# Nanobody design against a MarR family protein

The target is a MarR family protein from *Virgisporangium aurantiacum*, possibly a single domain of it.

Target sequence: MMSRRRRFAVTWRGPLGVARVLRQPPLPAGQLRAMVLAHLRAHPGLDFSPAEVARVLGRPGSRGAIINICKQLVRDGLAVRTQDRPQRFRAAI

Starting nanobody, numbered sequentially along the chain: QVQLQESGGGLVQAGGSLRLSCAASGTIFRLINAGWYRQAPGKEREFVAAISSGGSTRYADSVKGRFTISRDNAKNTVYLQMNSLKPEDTAVYYCAVDLYDVVTGLAKLYWGQGTQVTVSS

Computed backbone of the complex, before any changes:
């Protein structure tokens, strides 16, 4: 059954008035990259999608940044791509 | 099929040296990254050293200045020169390699069978 009656701007915050944080605050420059690399290195031999990394780091709103970070890590020789669809990455040996 | 052949382990007195080798063979691959991990009894496998396709190296803090990793791309072989060995270096040493699959363009990880290094005091 589809709900066709929602029209309030308030409903994006929920009926209880509890605000949910939609985006986490930005990290200091370079900190997310360091966290991604450290995670991959803590699990040698295991690959991850950027979405999985975002969840493990507690930063689901940073998925797009983590995609770009993983690509940068591959360009820098610090990670390798192990799967195309979906993309998966692990620390370089 | 890809095969890794490890050699150079053994028993050595503290202060001594060993040289480990890991040769990758098979069809249709390129060696991009290679390194060693080690595992002592009752402990988890730990990073020792790595070398990239471009020749950049990394070492665990516990081995810096004593171990040197190198590679010979013509032989698809990576070497670990271990000098000034200590009893705490005693472990099974595992070669690990990232091989580029030329068909898929993706990296695949291979592990060696392990070679024992024992350093007596």
């Amino acid at each position: 059954m589809m709900s066709r009656r929602r029209r309030f701007a308030v409903t994006w915050r929920g009926p209880l008035g509890v605000a949910r944080v939609l985006r986490q605050p930005p990290l200091p420059a370079g900190q997310l990259r360091a966290m991604v690399l450290a995670h991959l290195r803590a699990h040698p031999g295991l690959d991850f999608s950027p979405a999985e990394v975002a969840r493990v780091l507690g930063r689901p709103g940073s998925r797009g940044a983590i995609i770009n970070i993983c690509k940068q890590l591959v360009r820098d020789g610090l990670a390798v791509r192990t799967q195309d669809r979906p993309q998966r990455f692990r620390a370089a040996i | 099929q890809v095969q890794l052949q490890e050699s150079g382990g053994g028993l050595v007195q503290a202060g001594g040296s060993l040289r480990l080798s890991c040769a990758a063979s098979g069809t249709i691959f390129r060696l991009i990254n290679a390194g060693w991990y080690r595992q002592a009894p009752g402990k988890e496998r730990e990073f020792v050293a790595a070398i990239s396709s471009g020749g950049s190296t990394r070492y665990a803090d516990s081995v810096k200045g004593r171990f040197t990793i190198s590679r010979d791309n013509a032989k698809n072989t990576v070497y670990l020169q271990m000098n000034s060995l200590k009893p705490e270096d005693t472990a099974v040493y595992y070669c690990a390699v990232d091989l580029y699959d030329v068909v898929t363009g993706l990296a695949k990880l291979y592990w060696g069978q392990g070679t024992q290094v024992t350093v007596s005091s």

All structures and binding effects described here come from computation rather than experiment.

## 1. A107T

The replacement A107T, in the binder's CDR3, is favored by the calculation and becomes the running best. Like alanine, Thr107 rests against target Val80 and forms a backbone-to-backbone hydrogen bond with Arg81. With no new contact to explain the gain, one possibility is that β-branched threonine favors the extended backbone needed to pair with this target strand.

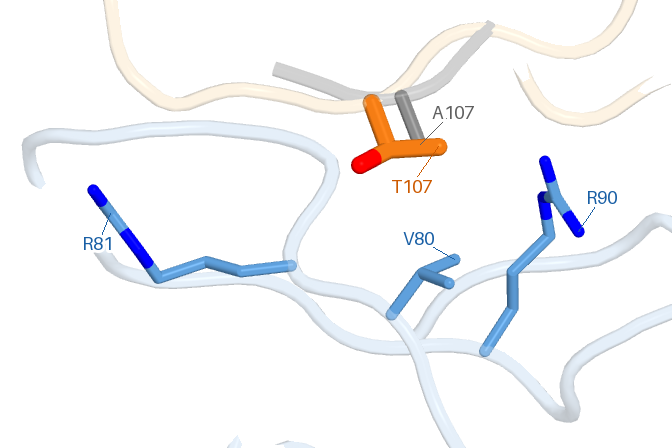
A107T is shown near target Val80, Arg81 and Arg90, with the old side chain gray, the new one orange and target residues blue. These views use one predicted model apiece and draw its polar contacts as dashes; the discussion ignores those that don't recur across predictions.

## 2. L109R

With L109R, also in CDR3, the binder is predicted to bind much more weakly. Leu109 lies against target Gly45, Arg90 and Ile93. Arginine keeps the last two contacts and adds a hydrogen bond to the Ala91 backbone, but brings its positive charge close to Arg90. In this setting, repulsion may outweigh the new bond.

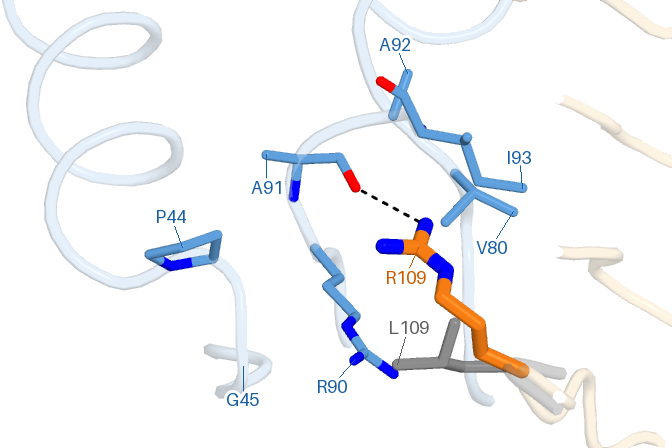
L109R is shown with target Gly45, Arg90, Ala91 and Ile93.

## 3. L106Y

The CDR3 replacement L106Y comes out far behind in the prediction. Leucine covers target Arg81, Thr82 and Gln83, whereas tyrosine finds no lasting contact. Binder Thr107 also loses its backbone bond to Arg81, and Ala50 in CDR2 loses touch with target Ile93. The larger ring probably fits poorly and disturbs the neighboring strand pairing.

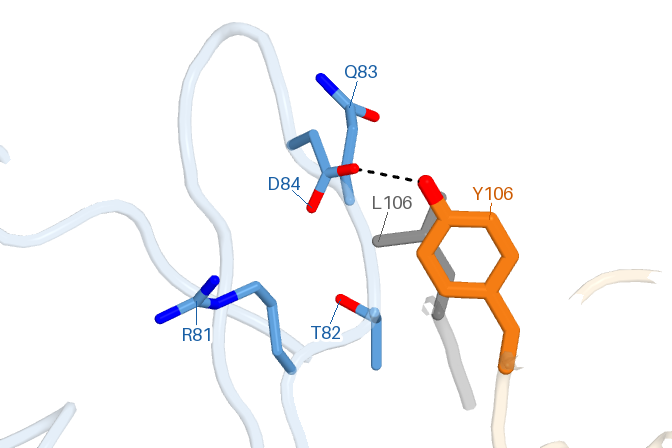
L106Y is shown beside target Arg81, Thr82 and Gln83.

## 4. L106D

L106D is expected to reduce affinity sharply. Aspartate retains contact with target Thr82 and Gln83 and forms a salt bridge with Arg81, to which binder Gly105 gains a backbone hydrogen bond. These additions apparently cannot replace leucine's nonpolar surface, perhaps because a carboxylate is costly to withdraw from water.

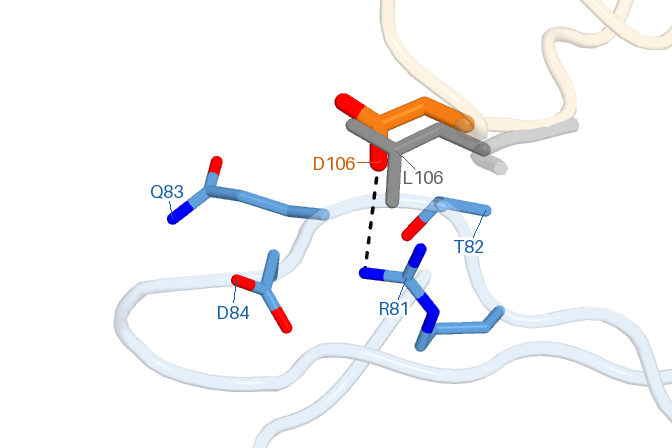
L106D is shown against target Arg81, Thr82 and Gln83.

## 5. G105T

The calculation favors G105T, which joins A107T in the running best. Glycine at this CDR3 position only grazes target Arg81, while threonine makes two hydrogen bonds to it, one through its own backbone. These bonds, and the lower flexibility of threonine, plausibly steady the loop. In CDR2, binder Arg58 also ceases to sit near the like charge of target Arg41.

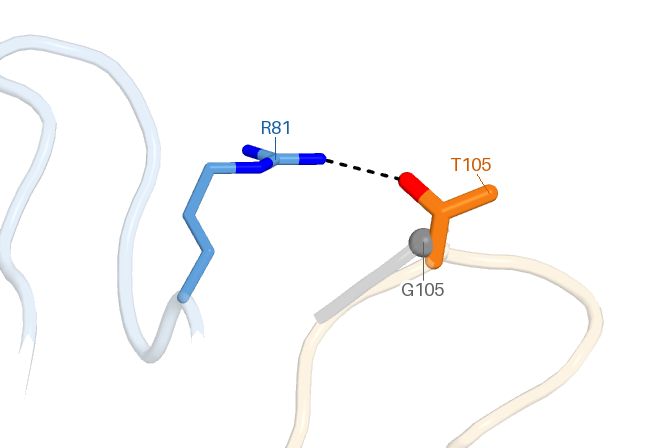
G105T is shown next to target Arg81.

## 6. L109R

Made with Thr105 present, L109R is predicted to bind more weakly than the running best. Leucine touches target Arg90 and Ile93; arginine keeps the Ile93 contact and bonds to the backbones of Pro44 and Ala91, but again sets like charges together at Arg90. Binder Asp98 loses its salt bridge to Arg90, and Asn33 its contact with Ile93, which may cost more than the new bonds return.

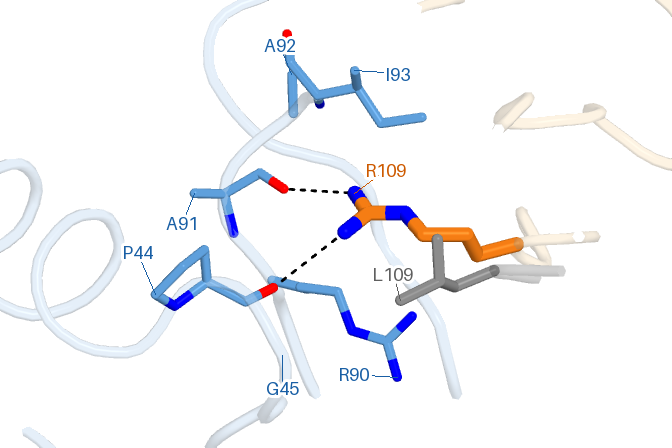
L109R is shown among target Pro44, Arg90, Ala91 and Ile93.

## 7. D98S

D98S, in CDR3, is strongly disfavored by the calculation. Asp98 forms a salt bridge with target Arg90, lies against Ile93 and hydrogen-bonds to its backbone. The serine variant cannot be placed reliably on the target, suggesting that a short, neutral side chain does not supply the same anchoring.

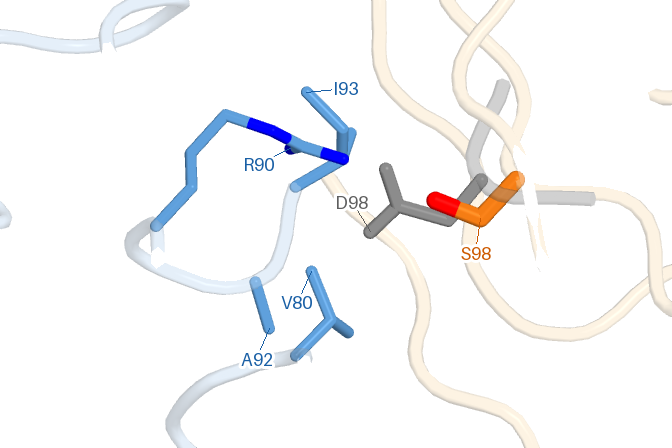
D98S is overlaid on the earlier design's pose, near target Arg90 and Ile93.

## 8. D98V

D98V likewise falls far behind in the prediction. Valine offers neither a charge for target Arg90 nor a side-chain hydrogen bond for Ile93, and no dependable complex emerges. Together with the previous step, this points to a need for aspartate's particular chemistry rather than just a small residue.

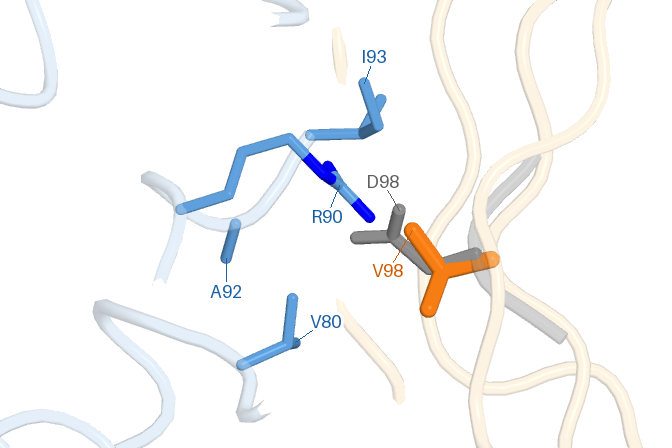
D98V is superposed on the earlier design's pose, with target Arg90 and Ile93.

## 9. A34V, T105G and L109R

Combining A34V in CDR1 with T105G and L109R is expected to reduce affinity greatly. The binding geometry is too uncertain to assign contacts. Ala34 only brushes target Ile93, whereas removing Thr105 gives up the residue that bonds twice to Arg81, and Arg109 introduces a charge where leucine meets Arg90. The separate effects cannot be resolved.

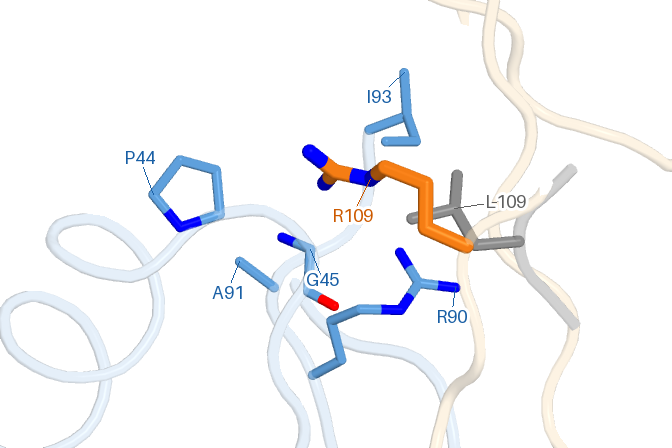
L109R from this variant is laid onto the earlier design's pose, near target Pro44, Arg90 and Ile93.

## 10. A34V, G54R and L109R

A34V and L109R, together with G54R in CDR2, come out ahead in the prediction, and all three enter the running best. Val34, like alanine, scarcely reaches target Ile93, and neither residue at position 54 contacts the target steadily. Arg109 keeps leucine's packing against Arg90 and Ile93 and bonds to the Pro44 and Ala91 backbones, despite the nearby like charge. The binder's framework Glu44 gains a hydrogen bond to target His43.

Against this, binder Asp98 loses its salt bridge, Asp98 and Arg58 both lose their bonds to Ile93, and Arg58 again approaches target Arg41. No single replacement can be credited. The contrast with step 9 could reflect keeping Thr105, adding Arg54 or both, and steps 2 and 6 suggest that Arg109 depends on its surroundings.

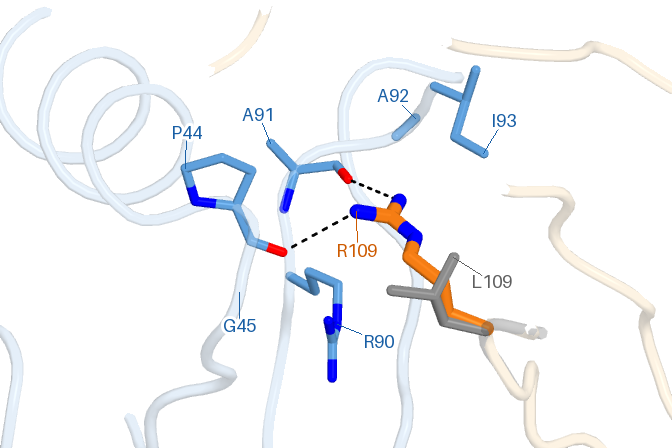
L109R is shown with target Pro44, Arg90, Ala91 and Ile93.

## 11. R109P

The R109P variant is predicted to bind far more weakly. Proline touches only target Arg90, giving up the Ile93 contact and the bonds to Pro44 and Ala91. Binder Asp98 recovers its salt bridge and hydrogen bond, and framework Tyr37 meets Ile93 as Ala50 leaves it. These shifts seem insufficient to replace arginine's reach, and proline may also constrain the loop.

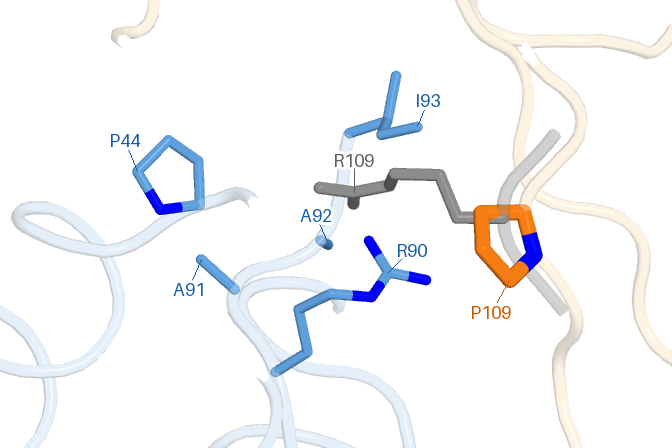
R109P is shown near target Pro44, Arg90, Ala91 and Ile93.

## 12. V34T

V34T leaves predicted affinity essentially unchanged, and the running best keeps valine. Both similarly shaped side chains make only marginal contact with target Ile93, so exchanging a methyl for a hydroxyl appears to matter little.

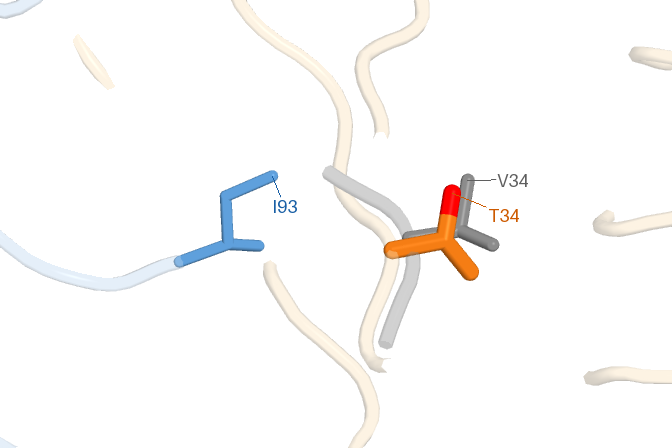
V34T is shown beside target Ile93.

## 13. N33L

The calculation disfavors N33L in CDR1. Leucine contacts target Ile93 as asparagine does, while binder Arg58 regains its bond to the Ile93 backbone and Ala50 loses its contact there. The contacts offer no clear explanation, although added hydrophobicity evidently brings no predicted benefit here.

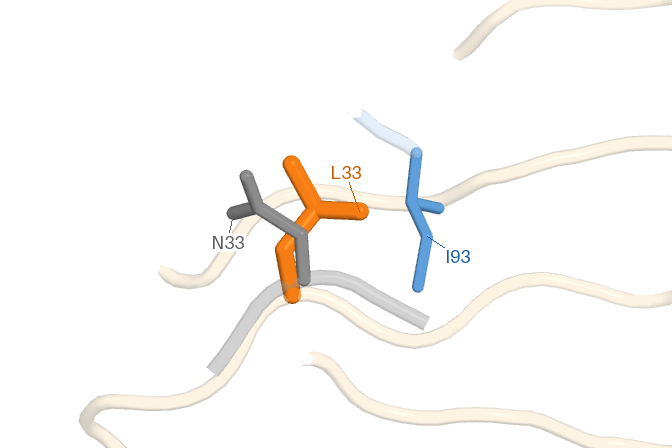
N33L is shown against target Ile93.

## 14. G35P, D98E and R109F

G35P in CDR1, made with D98E and R109F, comes out far behind in the prediction. No credible docking arrangement is found. Proline restricts the backbone where glycine skims target Ile93, glutamate lengthens a side chain already touching Ile93, and phenylalanine cannot make arginine's hydrogen bonds. Any of these could contribute.

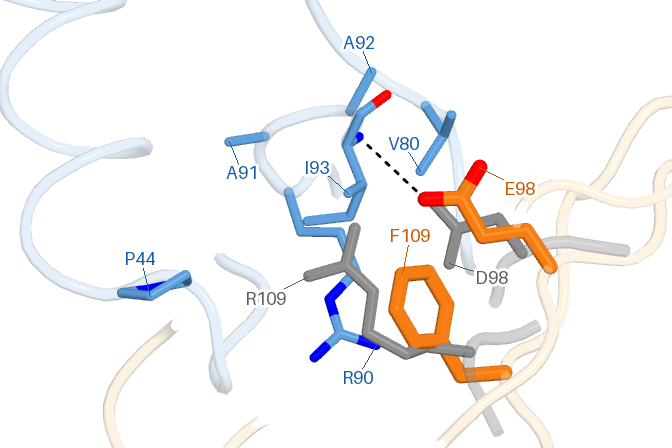
R109F and D98E are shown with target Pro44, Arg90, Ala91 and Ile93.

## 15. N33I, L106S and R109N

A large reduction in affinity is expected from N33I, L106S and R109N together. The model does not settle on a pose, so explanations are tentative. Isoleucine changes a contact with target Ile93, serine removes most of the side chain covering Arg81 to Gln83, and asparagine is probably too short to bridge Pro44 and Ala91.

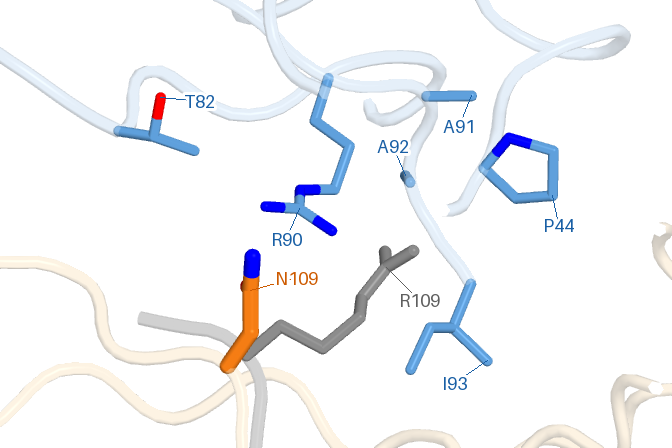
R109N is overlaid on the earlier design's pose, among target Pro44, Arg90, Ala91 and Ile93.

## 16. N33T, T107H and R109L

The combination of N33T, T107H and R109L is disfavored by the calculation. Thr33 still touches target Ile93, and His107 preserves both the Val80 contact and the backbone pairing with Arg81. Leu109 packs against Arg90 and Ile93 but cannot bond to Pro44 or Ala91, while binder Asp98 regains its salt bridge. The missing bonds are a plausible cause, though this step does not isolate them.

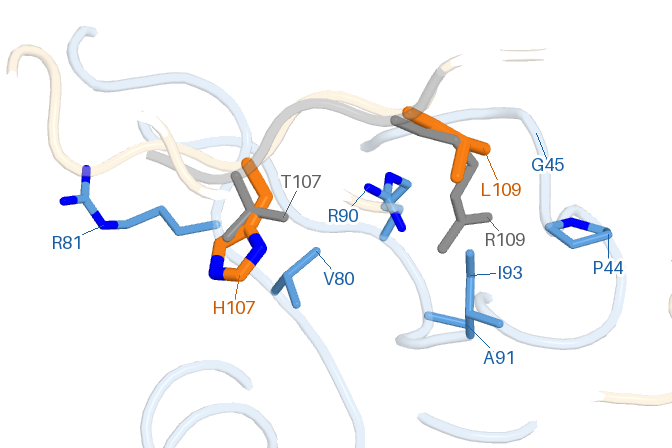
R109L and T107H are shown with target Val80, Arg81, Arg90 and Ile93.

## 17. R58K, D98K and L106F

With R58K, D98K and L106F, the binder is predicted to bind much more weakly. Its position on the target is unresolved. Lys58 retains the positive charge near target Arg41, Lys98 would add one near Arg90, and Phe106 introduces a ring where tyrosine fared poorly. The latter two are reasonable suspects, but their shares are unknown.

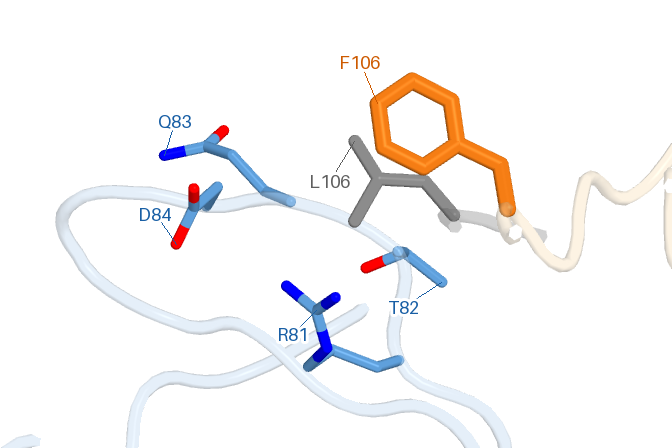
L106F is superposed on the earlier design's pose, beside target Arg81, Thr82 and Gln83.

## 18. R109Y

R109Y is strongly disfavored by the calculation. Tyrosine lies against target Gly45, Arg90 and Ile93 but loses the bonds to Pro44 and Ala91. Binder Asp98 recovers both polar interactions, and Tyr37 gains contact with Ile93. As with proline, these gains fail to compensate, suggesting that in this background arginine's backbone contacts matter more than packing.

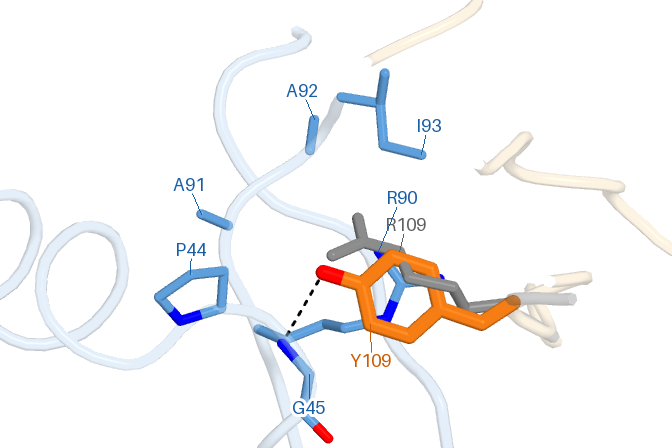
R109Y is shown among target Pro44, Gly45, Arg90, Ala91 and Ile93.

## 19. G35Q

G35Q is expected to reduce affinity severely. Gly35 lies just within reach of target Ile93, and the glutamine variant yields no trustworthy complex. A long side chain may occupy the space that Ile93 needs.

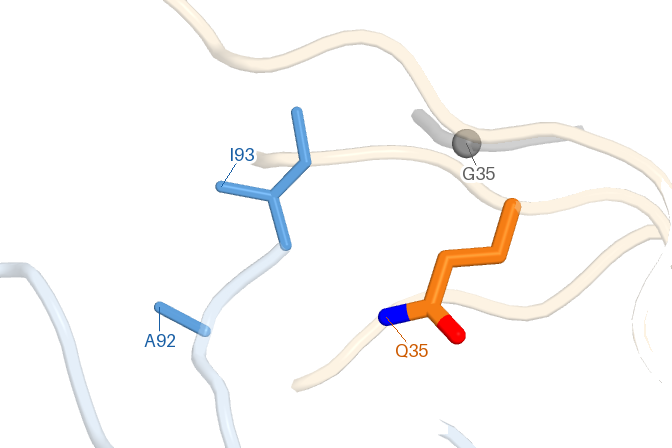
G35Q is laid onto the earlier design's pose, near target Ala92 and Ile93.

## The final design and what the target favors

The best design is that of step 10, which carries A34V, G54R, G105T, A107T and L109R. It has a confidently modelled interface and comes out far ahead of the starting nanobody in the prediction.

Final sequence: QVQLQESGGGLVQAGGSLRLSCAASGTIFRLINVGWYRQAPGKEREFVAAISSRGSTRYADSVKGRFTISRDNAKNTVYLQMNSLKPEDTAVYYCAVDLYDVVTTLTKRYWGQGTQVTVSS

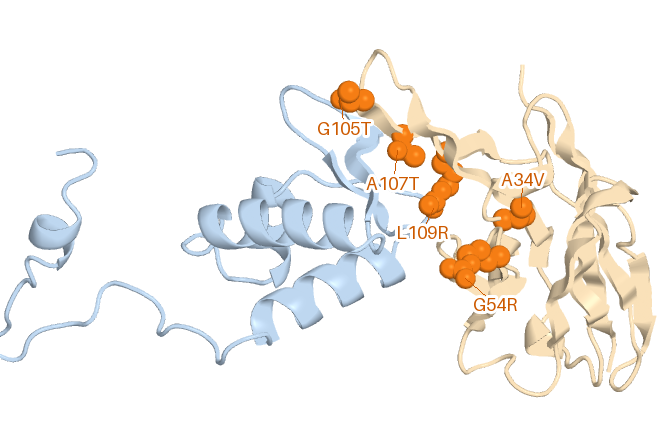
The final complex is shown with the target pale blue, the binder pale orange and side chains that differ from the start as orange spheres.

The predictions favor a CDR3 that follows the target strand from Val80 to Gln83. Threonine at binder position 105 hydrogen-bonds to Arg81, leucine at 106 provides aliphatic packing, and threonine at 107 pairs through its backbone. Tyrosine and aspartate are poor choices at 106, even though the latter forms a salt bridge.

Around target Ile93, the predictions favor keeping binder Asn33, Gly35 and Asp98, with Ala50 contributing a further contact; position 34 accepts valine or threonine. Serine and valine at 98 and glutamine at 35 are best avoided. At 109, arginine reaching the target's Pro44 and Ala91 backbones is preferred to proline or tyrosine, but it improves on leucine only in the company of Val34, Arg54 and Thr105. Its charge lies close to target Arg90, so the predictions support it as part of that combination rather than as a replacement on its own.